Engineer: The target is small ubiquitin-related modifier (SUMO), with this sequence: MADQSQASCKTTGNNNTATGPAPASSSEYIKLRVVGQDSNEVHFRVKFGTSMGKLKKSYADRMGVDVGSLRFLFDGRRINDEDTPKTLEIEEDDIIEVYQEQVGGHFVQ

The starting design is a 69-residue minibinder: SSRRRRYLRIIREARERARELRRKHGSNAYIDVGLEDDRLKATFLFDLDGGDYSEYERLFRWVLRAIRN

The predicted pose of the binder on its target:
């Protein structure tokens, strides 16, 4: 029993935070760049668990267009409403491209 | 030209209003408006999960309306 004072104080510390505090329960934000075809950019600060459907709707509202008229791509893949920055593995300052969705397209019965 | 002069007026007003909003709401959101190649350019940064950004949205849409012209 050398050098241990019966108190559990010696083993409670997790000290590998390495100059940085542990991100225990604080919300983490990342900044995303949503780049349109014009001279507009909307930058979003979002949490990793945020629904991308919220982001798409928010962008469309700010542009004054219907969200269904827009197509959002990350790494060339379409972003679905249920996606999140976490599931897409989005990082700080990553770019989301916005294009016009095909309007007046085919009817599918 | 008169279009460029109109844009510079819009930019000045937008920047003034954006500065006031930033002062009121802190650094969680901002709008940056400028002129690039005779075009208005706007950037709107905000926290998606944040509160009411209706004042920012009105300003941003007002700027975007000018971009369409």
């Amino acid at each position: 029993m050398a050098d241990q004072s019966q108190a559990s104080c010696k083993t409670t510390g997790n000290n590998n935070t390495a100059t940085g505090p542990a991100p225990a329960s604080s919300s983490e934000y990342i900044k995303l760049r949503v780049v349109g075809q014009d001279s507009n950019e909307v930058h979003f600060r979002v949490k990793f668990g945020t629904s991308m459907g919220k982001l798409k709707k928010s962008y469309a509202d700010r542009m004054g267009v219907d969200v269904g008229s827009l197509r959002f791509l990350f790494d060339g893949r379409r972003i679905n409403d249920e996606d999140t920055p976490k599931t897409l593995e989005i990082e700080e300052d990553d770019i989301i491209e916005v294009y016009q969705e095909q309007v007046g397209g085919h009817f599918v019965q | 030209s008169s279009r460029r002069r109109r844009y510079l007026r819009i930019i000045r007003e937008a920047r003034e209003r954006a500065r006031e909003l930033r002062r009121k709401h802190g650094s969680n959101a901002y709008i940056d408006v400028g002129l690039e190649d005779d075009r208005l350019k706007a950037t709107f940064l905000f926290d998606l999960d944040g509160g009411d950004y209706s004042e920012y949205e009105r300003l941003f849409r007002w700027v975007l309306r000018a971009i369409r012209n």

Where do they meet?

Analyst: The binder's second strand pairs with the target strand running from Glu41 to Arg45. The binder's following loop and second helix reach a neighbouring target helix, which carries Lys54, Leu55, Arg62 and Met63. Every binding verdict here comes from scoring the interface of a predicted structure, so neither structures nor outcomes are measured.

Engineer: What happens with F44S, D47N, D49L and F60H together?

Analyst: Binder Phe44 and Phe60 rest against target Arg62, with Phe60 also touching Val42, while Asp47 and Asp49 form salt bridges to target Arg45 and Lys54. The design is predicted to bind far worse. It has no reliable pose, possibly because aromatic packing and charge pairing go at once.

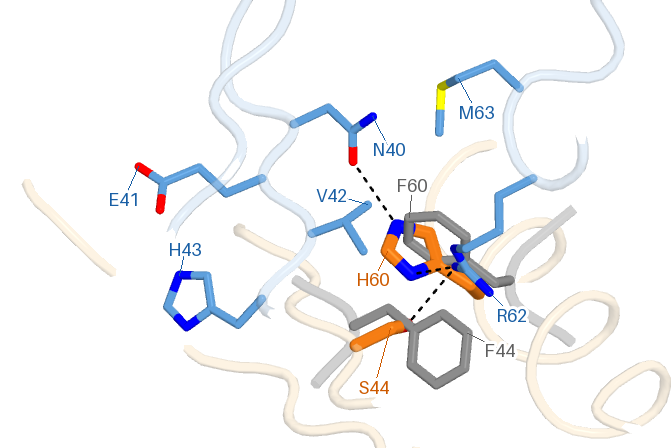
F44S and F60H near target Val42 and Arg62, with old side chains gray, new ones orange and target residues blue. Throughout, dashed lines are the polar contacts of just the one model drawn; the description keeps to bonds found in a majority of the models.

Engineer: Back on the starting design, what about F46D?

Analyst: Phe46, on the binder's pairing strand, contacts target Val42, Phe44 and Arg62. Predicted affinity is lower with aspartate. The binder's placement becomes uncertain, and burying a charge beside hydrophobic residues is a likely cost.

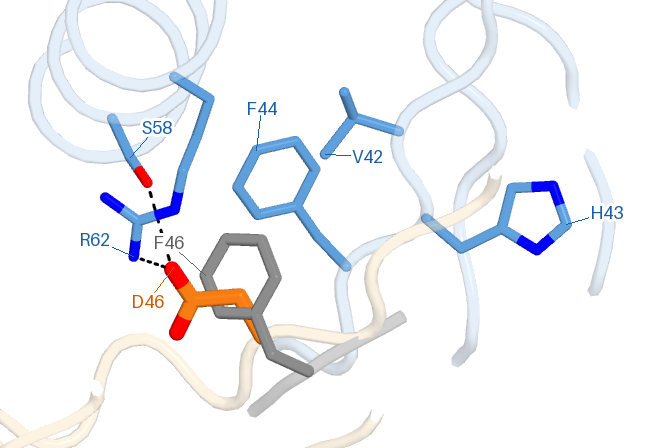
F46D beside target Val42, Phe44 and Arg62.

Engineer: And K41H, L48Y, L64T and R68V?

Analyst: The binder's loop residue Leu48 nestles among target Phe44, Val46, Thr50, Lys54 and Leu55. Leu64 touches target Met63, which Arg68 grazes, and Lys41 brushes target Ser39 and Glu41. This combination is predicted to bind worse, with no dependable pose. Tyrosine may be too bulky for leucine's pocket, but its effect isn't isolated.

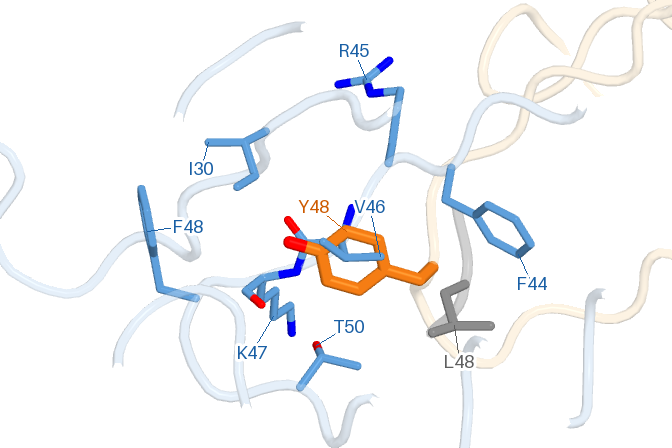
L48Y, overlaid on the earlier pose, near target Phe44, Val46 and Thr50.

Engineer: How does L45Y do alone?

Analyst: Binder Leu45 lies across Lys31, His43 and Arg45 on the target's sheet. Predicted affinity is essentially unchanged. Tyrosine keeps those neighbours and adds a hydrogen bond to Arg45, which perhaps only replaces one to water. The starting sequence remains the working design.

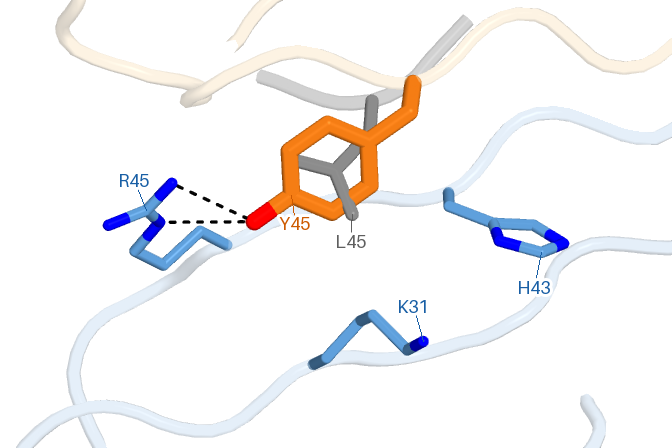
L45Y against target Lys31, His43 and Arg45.

Engineer: What does L64F do?

Analyst: Leu64, on the binder's second helix, leans on target Met63. With phenylalanine, the design is predicted to bind worse. No convincing complex emerges, so crowding by the rigid ring is only a guess.

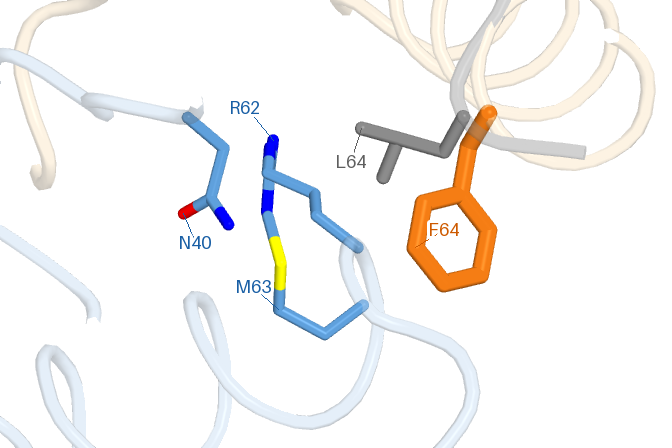
L64F, overlaid on the earlier pose, near target Asn40, Arg62 and Met63.

Engineer: Suppose L45Y comes with D47P, Y53F and E57A.

Analyst: Besides Leu45's sheet contacts, binder Asp47 touches target Tyr29 and pairs with Arg45, while Glu57 pairs with target Arg62, which Tyr53 skims. Predicted affinity is lower, and the pose is unresolved. Since L45Y alone is neutral, suspicion falls on the others, perhaps on the lost salt bridges or proline's constraint on the loop.

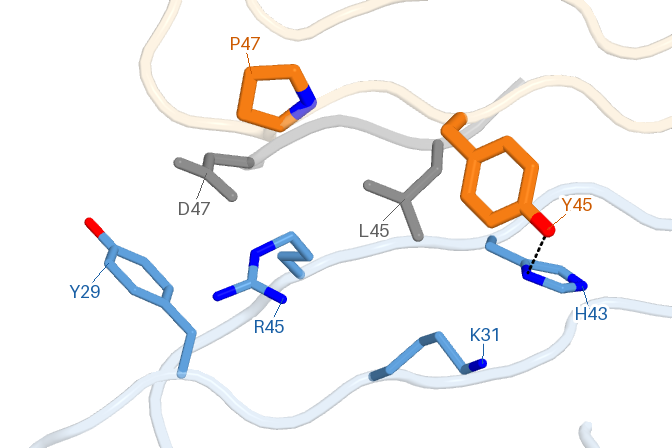
L45Y and D47P near target Tyr29, Lys31, His43 and Arg45.

Engineer: What about L40A?

Analyst: Leu40 sits early in the binder's pairing strand and hardly reaches target Ser39. The alanine design is predicted to bind better and becomes the working design. Ala40 only grazes target Asn40, but binder Ala42 gains a backbone hydrogen bond to that residue. A smaller side chain may let the strand settle closer.

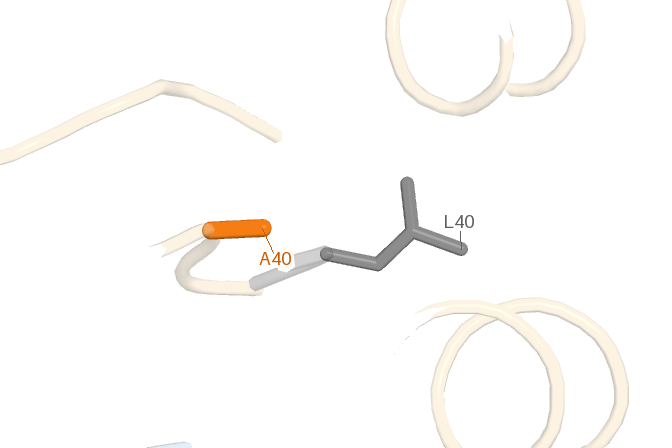
L40A, with no target residue close enough to be drawn.

Engineer: On that background, how do D47P and D49Y fare?

Analyst: These binder loop aspartates form salt bridges with target Arg45 and Lys54. Replacing both makes predicted affinity much lower and leaves no trustworthy pose. Stripping acidic groups from beside this basic patch plausibly hurts, though proline could also distort the loop.

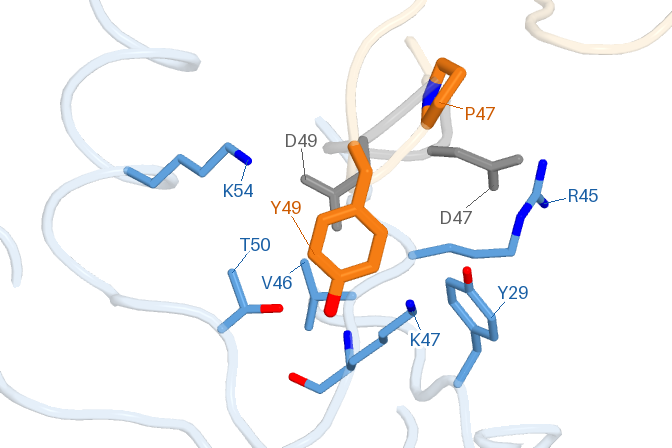
D47P and D49Y, overlaid on the earlier pose, near target Arg45, Thr50 and Lys54.

Engineer: And R39V, A42S, L45F and R61L?

Analyst: Binder Arg39 has no lasting target contact, Ala42 bonds through its backbone to target Asn40 and Glu41, and Leu45 covers target Lys31, His43 and Arg45. Binder Arg61 bonds to the backbone of target Asp61 and Arg62 and touches Met63. The design is predicted to bind far worse and cannot be placed reliably. Losing arginine's hold on the target helix is one possible cause.

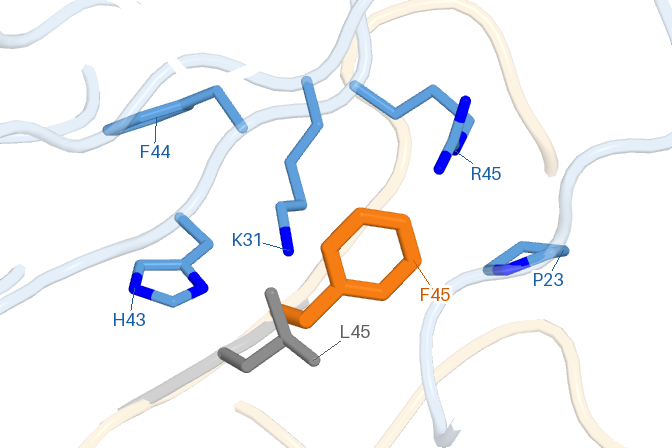
L45F beside target Lys31, His43 and Arg45.

Engineer: What happens with R68I?

Analyst: Arg68, near the binder's C-terminus, has no consistent partner in the working design. Isoleucine gives lower predicted affinity. It brushes target Asp38, and the bond from binder Ala42 to target Asn40 disappears. That suggests a shift in the strand, though the contacts don't show why.

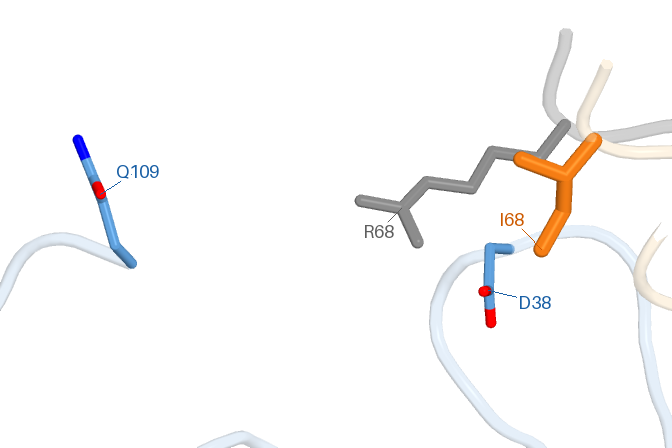
R68I near target Asp38 and Gln109.

Engineer: And F44W?

Analyst: Binder Phe44 pairs its backbone with target Glu41 and His43 and rests against Arg62. Predicted affinity is higher with tryptophan, which joins L40A in the working design. The partners stay the same, so the gain may come from a broader ring against arginine's flat, positively charged end.

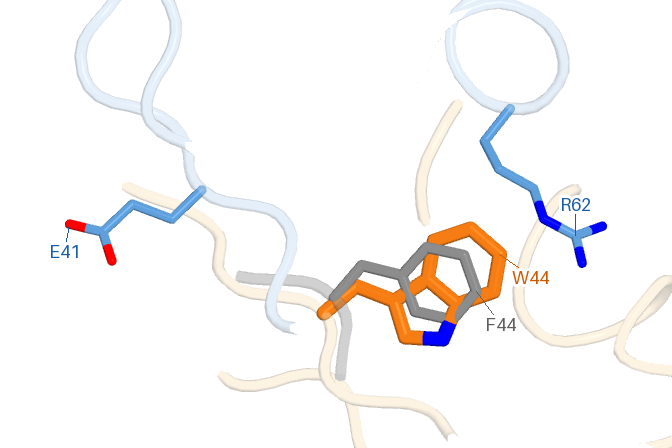
F44W beside target Glu41 and Arg62.

Engineer: What do K41S and F46W do together?

Analyst: Binder Lys41 forms a salt bridge with target Glu41, although it lies near the like-charged Arg33. Phe46 fits against target Val42, Phe44 and Arg62. This design is predicted to bind much worse, and no clear pose emerges. Tryptophan may overfill that space, or the missing salt bridge may matter.

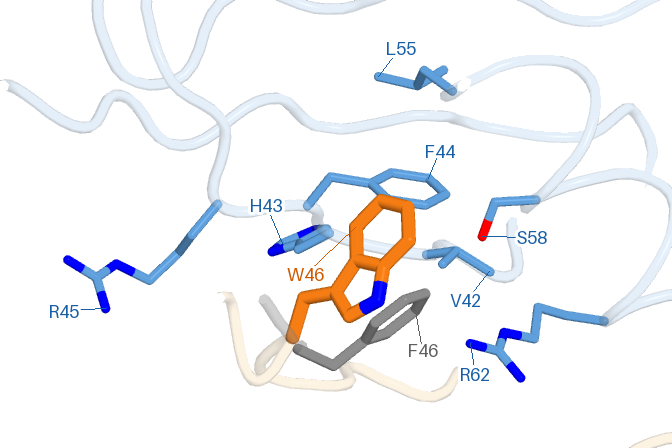
F46W, overlaid on the earlier pose, among target Val42, Phe44, Leu55 and Arg62.

Engineer: How about F46T with E57A?

Analyst: Phe46 has those same neighbours, and Glu57, on the binder's second helix, pairs with target Arg62. The design is predicted to bind better, so both mutations carry forward.

Thr46 preserves the strand pairing, touches target Phe44 and hydrogen-bonds to Arg62. That arginine still touches Ala57 and now bonds to the backbone of binder Asp47 and Leu48, while Trp44 reaches target Val42. Some contacts go, including Leu48's backbone bond to target Arg45 and Leu64's packing on Met63. Together, the mutations may free Arg62 to engage the binder's loop.

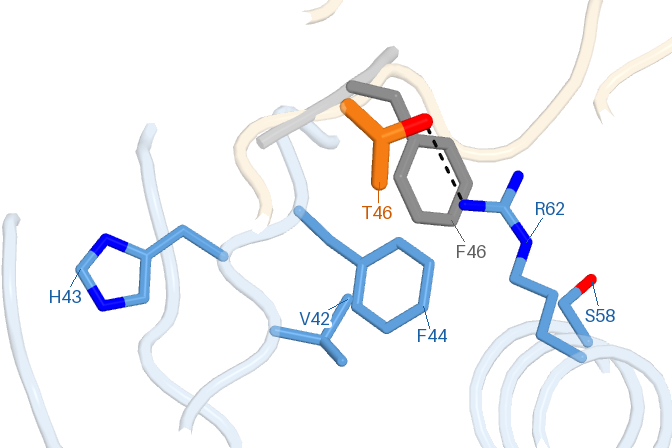
F46T beside target Val42, Phe44, Ser58 and Arg62.

Engineer: From there, what about D37G, L45Y, D47E and Y56F?

Analyst: Binder Asp37 and Tyr56 make no regular target contact. Leu45 lies on target Lys31, His43 and Arg45, and Asp47 links to target Arg45 and Arg62. Predicted affinity is higher, and the working design takes all four.

Tyr45 retains only His43, and Glu47 keeps the backbone bond to Arg62 without the Arg45 salt bridge. Binder Ala42 trades its bond to target Asn40 for backbone pairing with Ser39, while Thr43 and Phe60 gain contact with target Glu41 and Asn40, respectively. Longer strand pairing may explain the gain, but no single mutation can be credited.

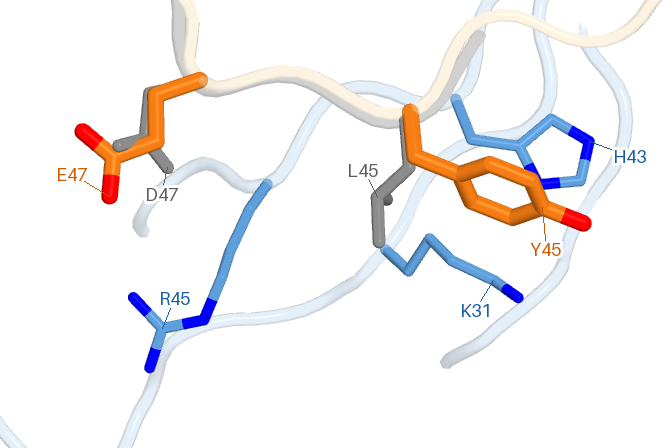
D47E and L45Y near target Lys31, His43 and Arg45.

Engineer: What if W44F and T46F restore the original phenylalanines?

Analyst: Binder Trp44 covers target Val42 and Arg62, while Thr46 touches target Phe44 and bonds to Arg62. The reverted design is predicted to bind far worse. Both rings pack against the target, but Arg62 loses its bonds to binder position 46 and the Glu47 backbone, and bonds to target Ser39 and Ser58 also vanish. That polar network appears more valuable than the restored packing.

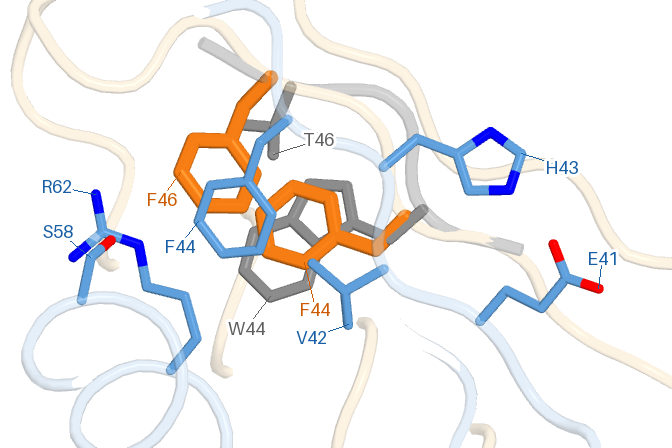
T46F and W44F near target Val42, Phe44, Ser58 and Arg62.

Engineer: What does F60G do to the working design?

Analyst: Phe60 reaches from the binder's second helix to target Asn40, Val42 and Met63. Predicted affinity is far lower with glycine, and the pose is undefined. Removing the ring probably leaves a cavity, and glycine may also loosen the helix.

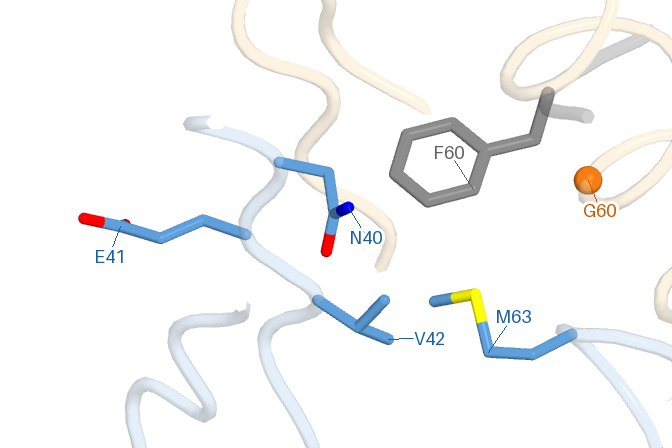
F60G near target Asn40, Val42 and Met63.

Engineer: And L48W with R61Q?

Analyst: Binder Leu48 sits among target Phe44, Val46, Lys54, Leu55 and Ser58, while Arg61 contacts target Met63 and the Arg62 backbone. This design is predicted to bind much worse. Gln61 keeps those contacts, but Trp48 loses Leu55 and its backbone bond to Arg62 and picks up target Thr50. Binder Asp49 also loses its salt bridge to Lys54. A poor fit for tryptophan seems likely, though it isn't tested alone.

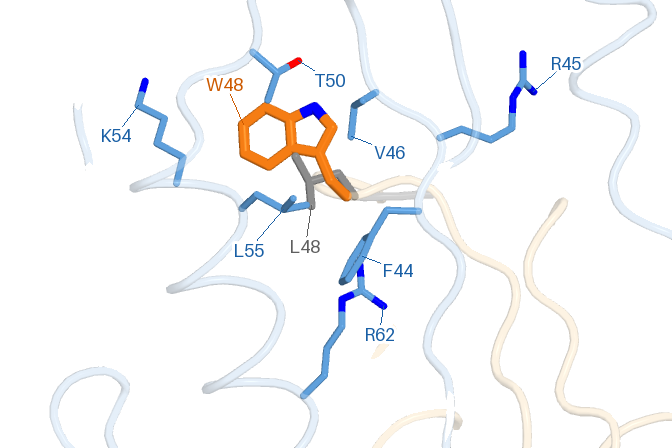
L48W among target Phe44, Val46, Thr50, Lys54 and Leu55.

Engineer: How does R68E fare?

Analyst: In the working design, binder Arg68 now forms a salt bridge with target Asp38. Reversing its charge leaves predicted affinity about level, and the mutation isn't kept. Glu68 has no regular partner, and contacts shuffle elsewhere, with binder Glu47 gaining a salt bridge to target Arg45. Gains and losses may cancel.

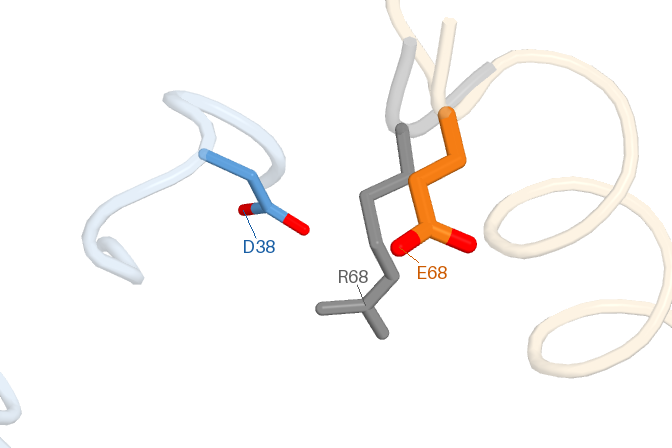
R68E near target Asp38.

Engineer: What about F60L?

Analyst: This again replaces the binder ring lying against target Asn40, Val42 and Met63. The leucine design is predicted to bind far worse and lacks a credible pose. Taken with glycine, it suggests that the site needs phenylalanine's size and flat shape as well as its hydrophobicity.

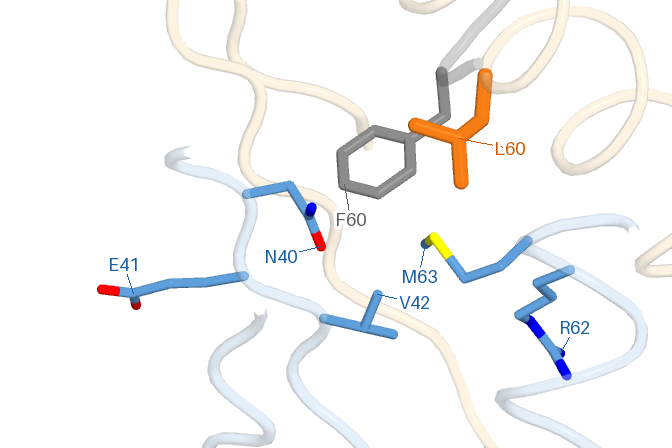
F60L near target Asn40, Val42, Arg62 and Met63.

Engineer: Which design comes out best overall?

Analyst: The one carrying D37G, L40A, F44W, L45Y, F46T, D47E, Y56F and E57A. It has a confidently modelled interface and is predicted to bind far better than the start. Its sequence is: SSRRRRYLRIIREARERARELRRKHGSNAYIDVGLEGDRAKATWYTELDGGDYSEFARLFRWVLRAIRN

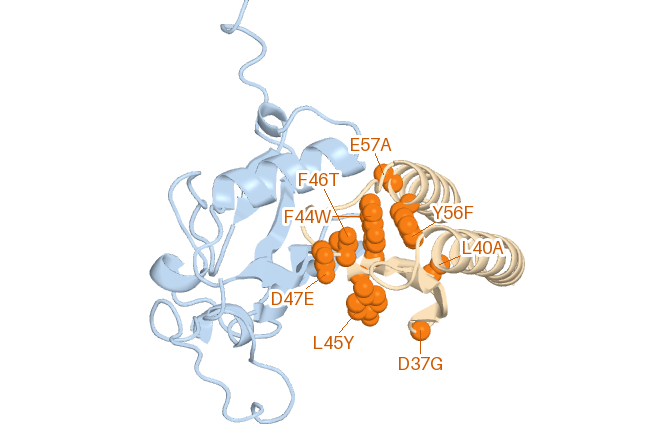
The final complex, with the target pale blue, the binder pale orange and side chains that differ from the start as orange spheres.

Engineer: So what does this target want from a binder?

Analyst: The predictions favor a strand whose positions 42, 44 and 46 pair with the target backbone from Ser39 to Arg45, with a small residue at 40. They also favor surrounding target Arg62 with tryptophan at binder position 44, loop backbone it can bond to, and the combination of Thr46 and Ala57. Binder Leu48 and Phe60 appear to be the hydrophobic anchors, and Asp49 complements target Lys54. Position 45 accepts leucine or tyrosine, and the salt bridge at 68 looks dispensable.

They disfavor aspartate at binder position 46, phenylalanine at 64, isoleucine at 68 and shrinking Phe60. On the weaker evidence of combined mutations, they also argue against large rings at 48, tryptophan at 46 and removing both acidic side chains at 47 and 49.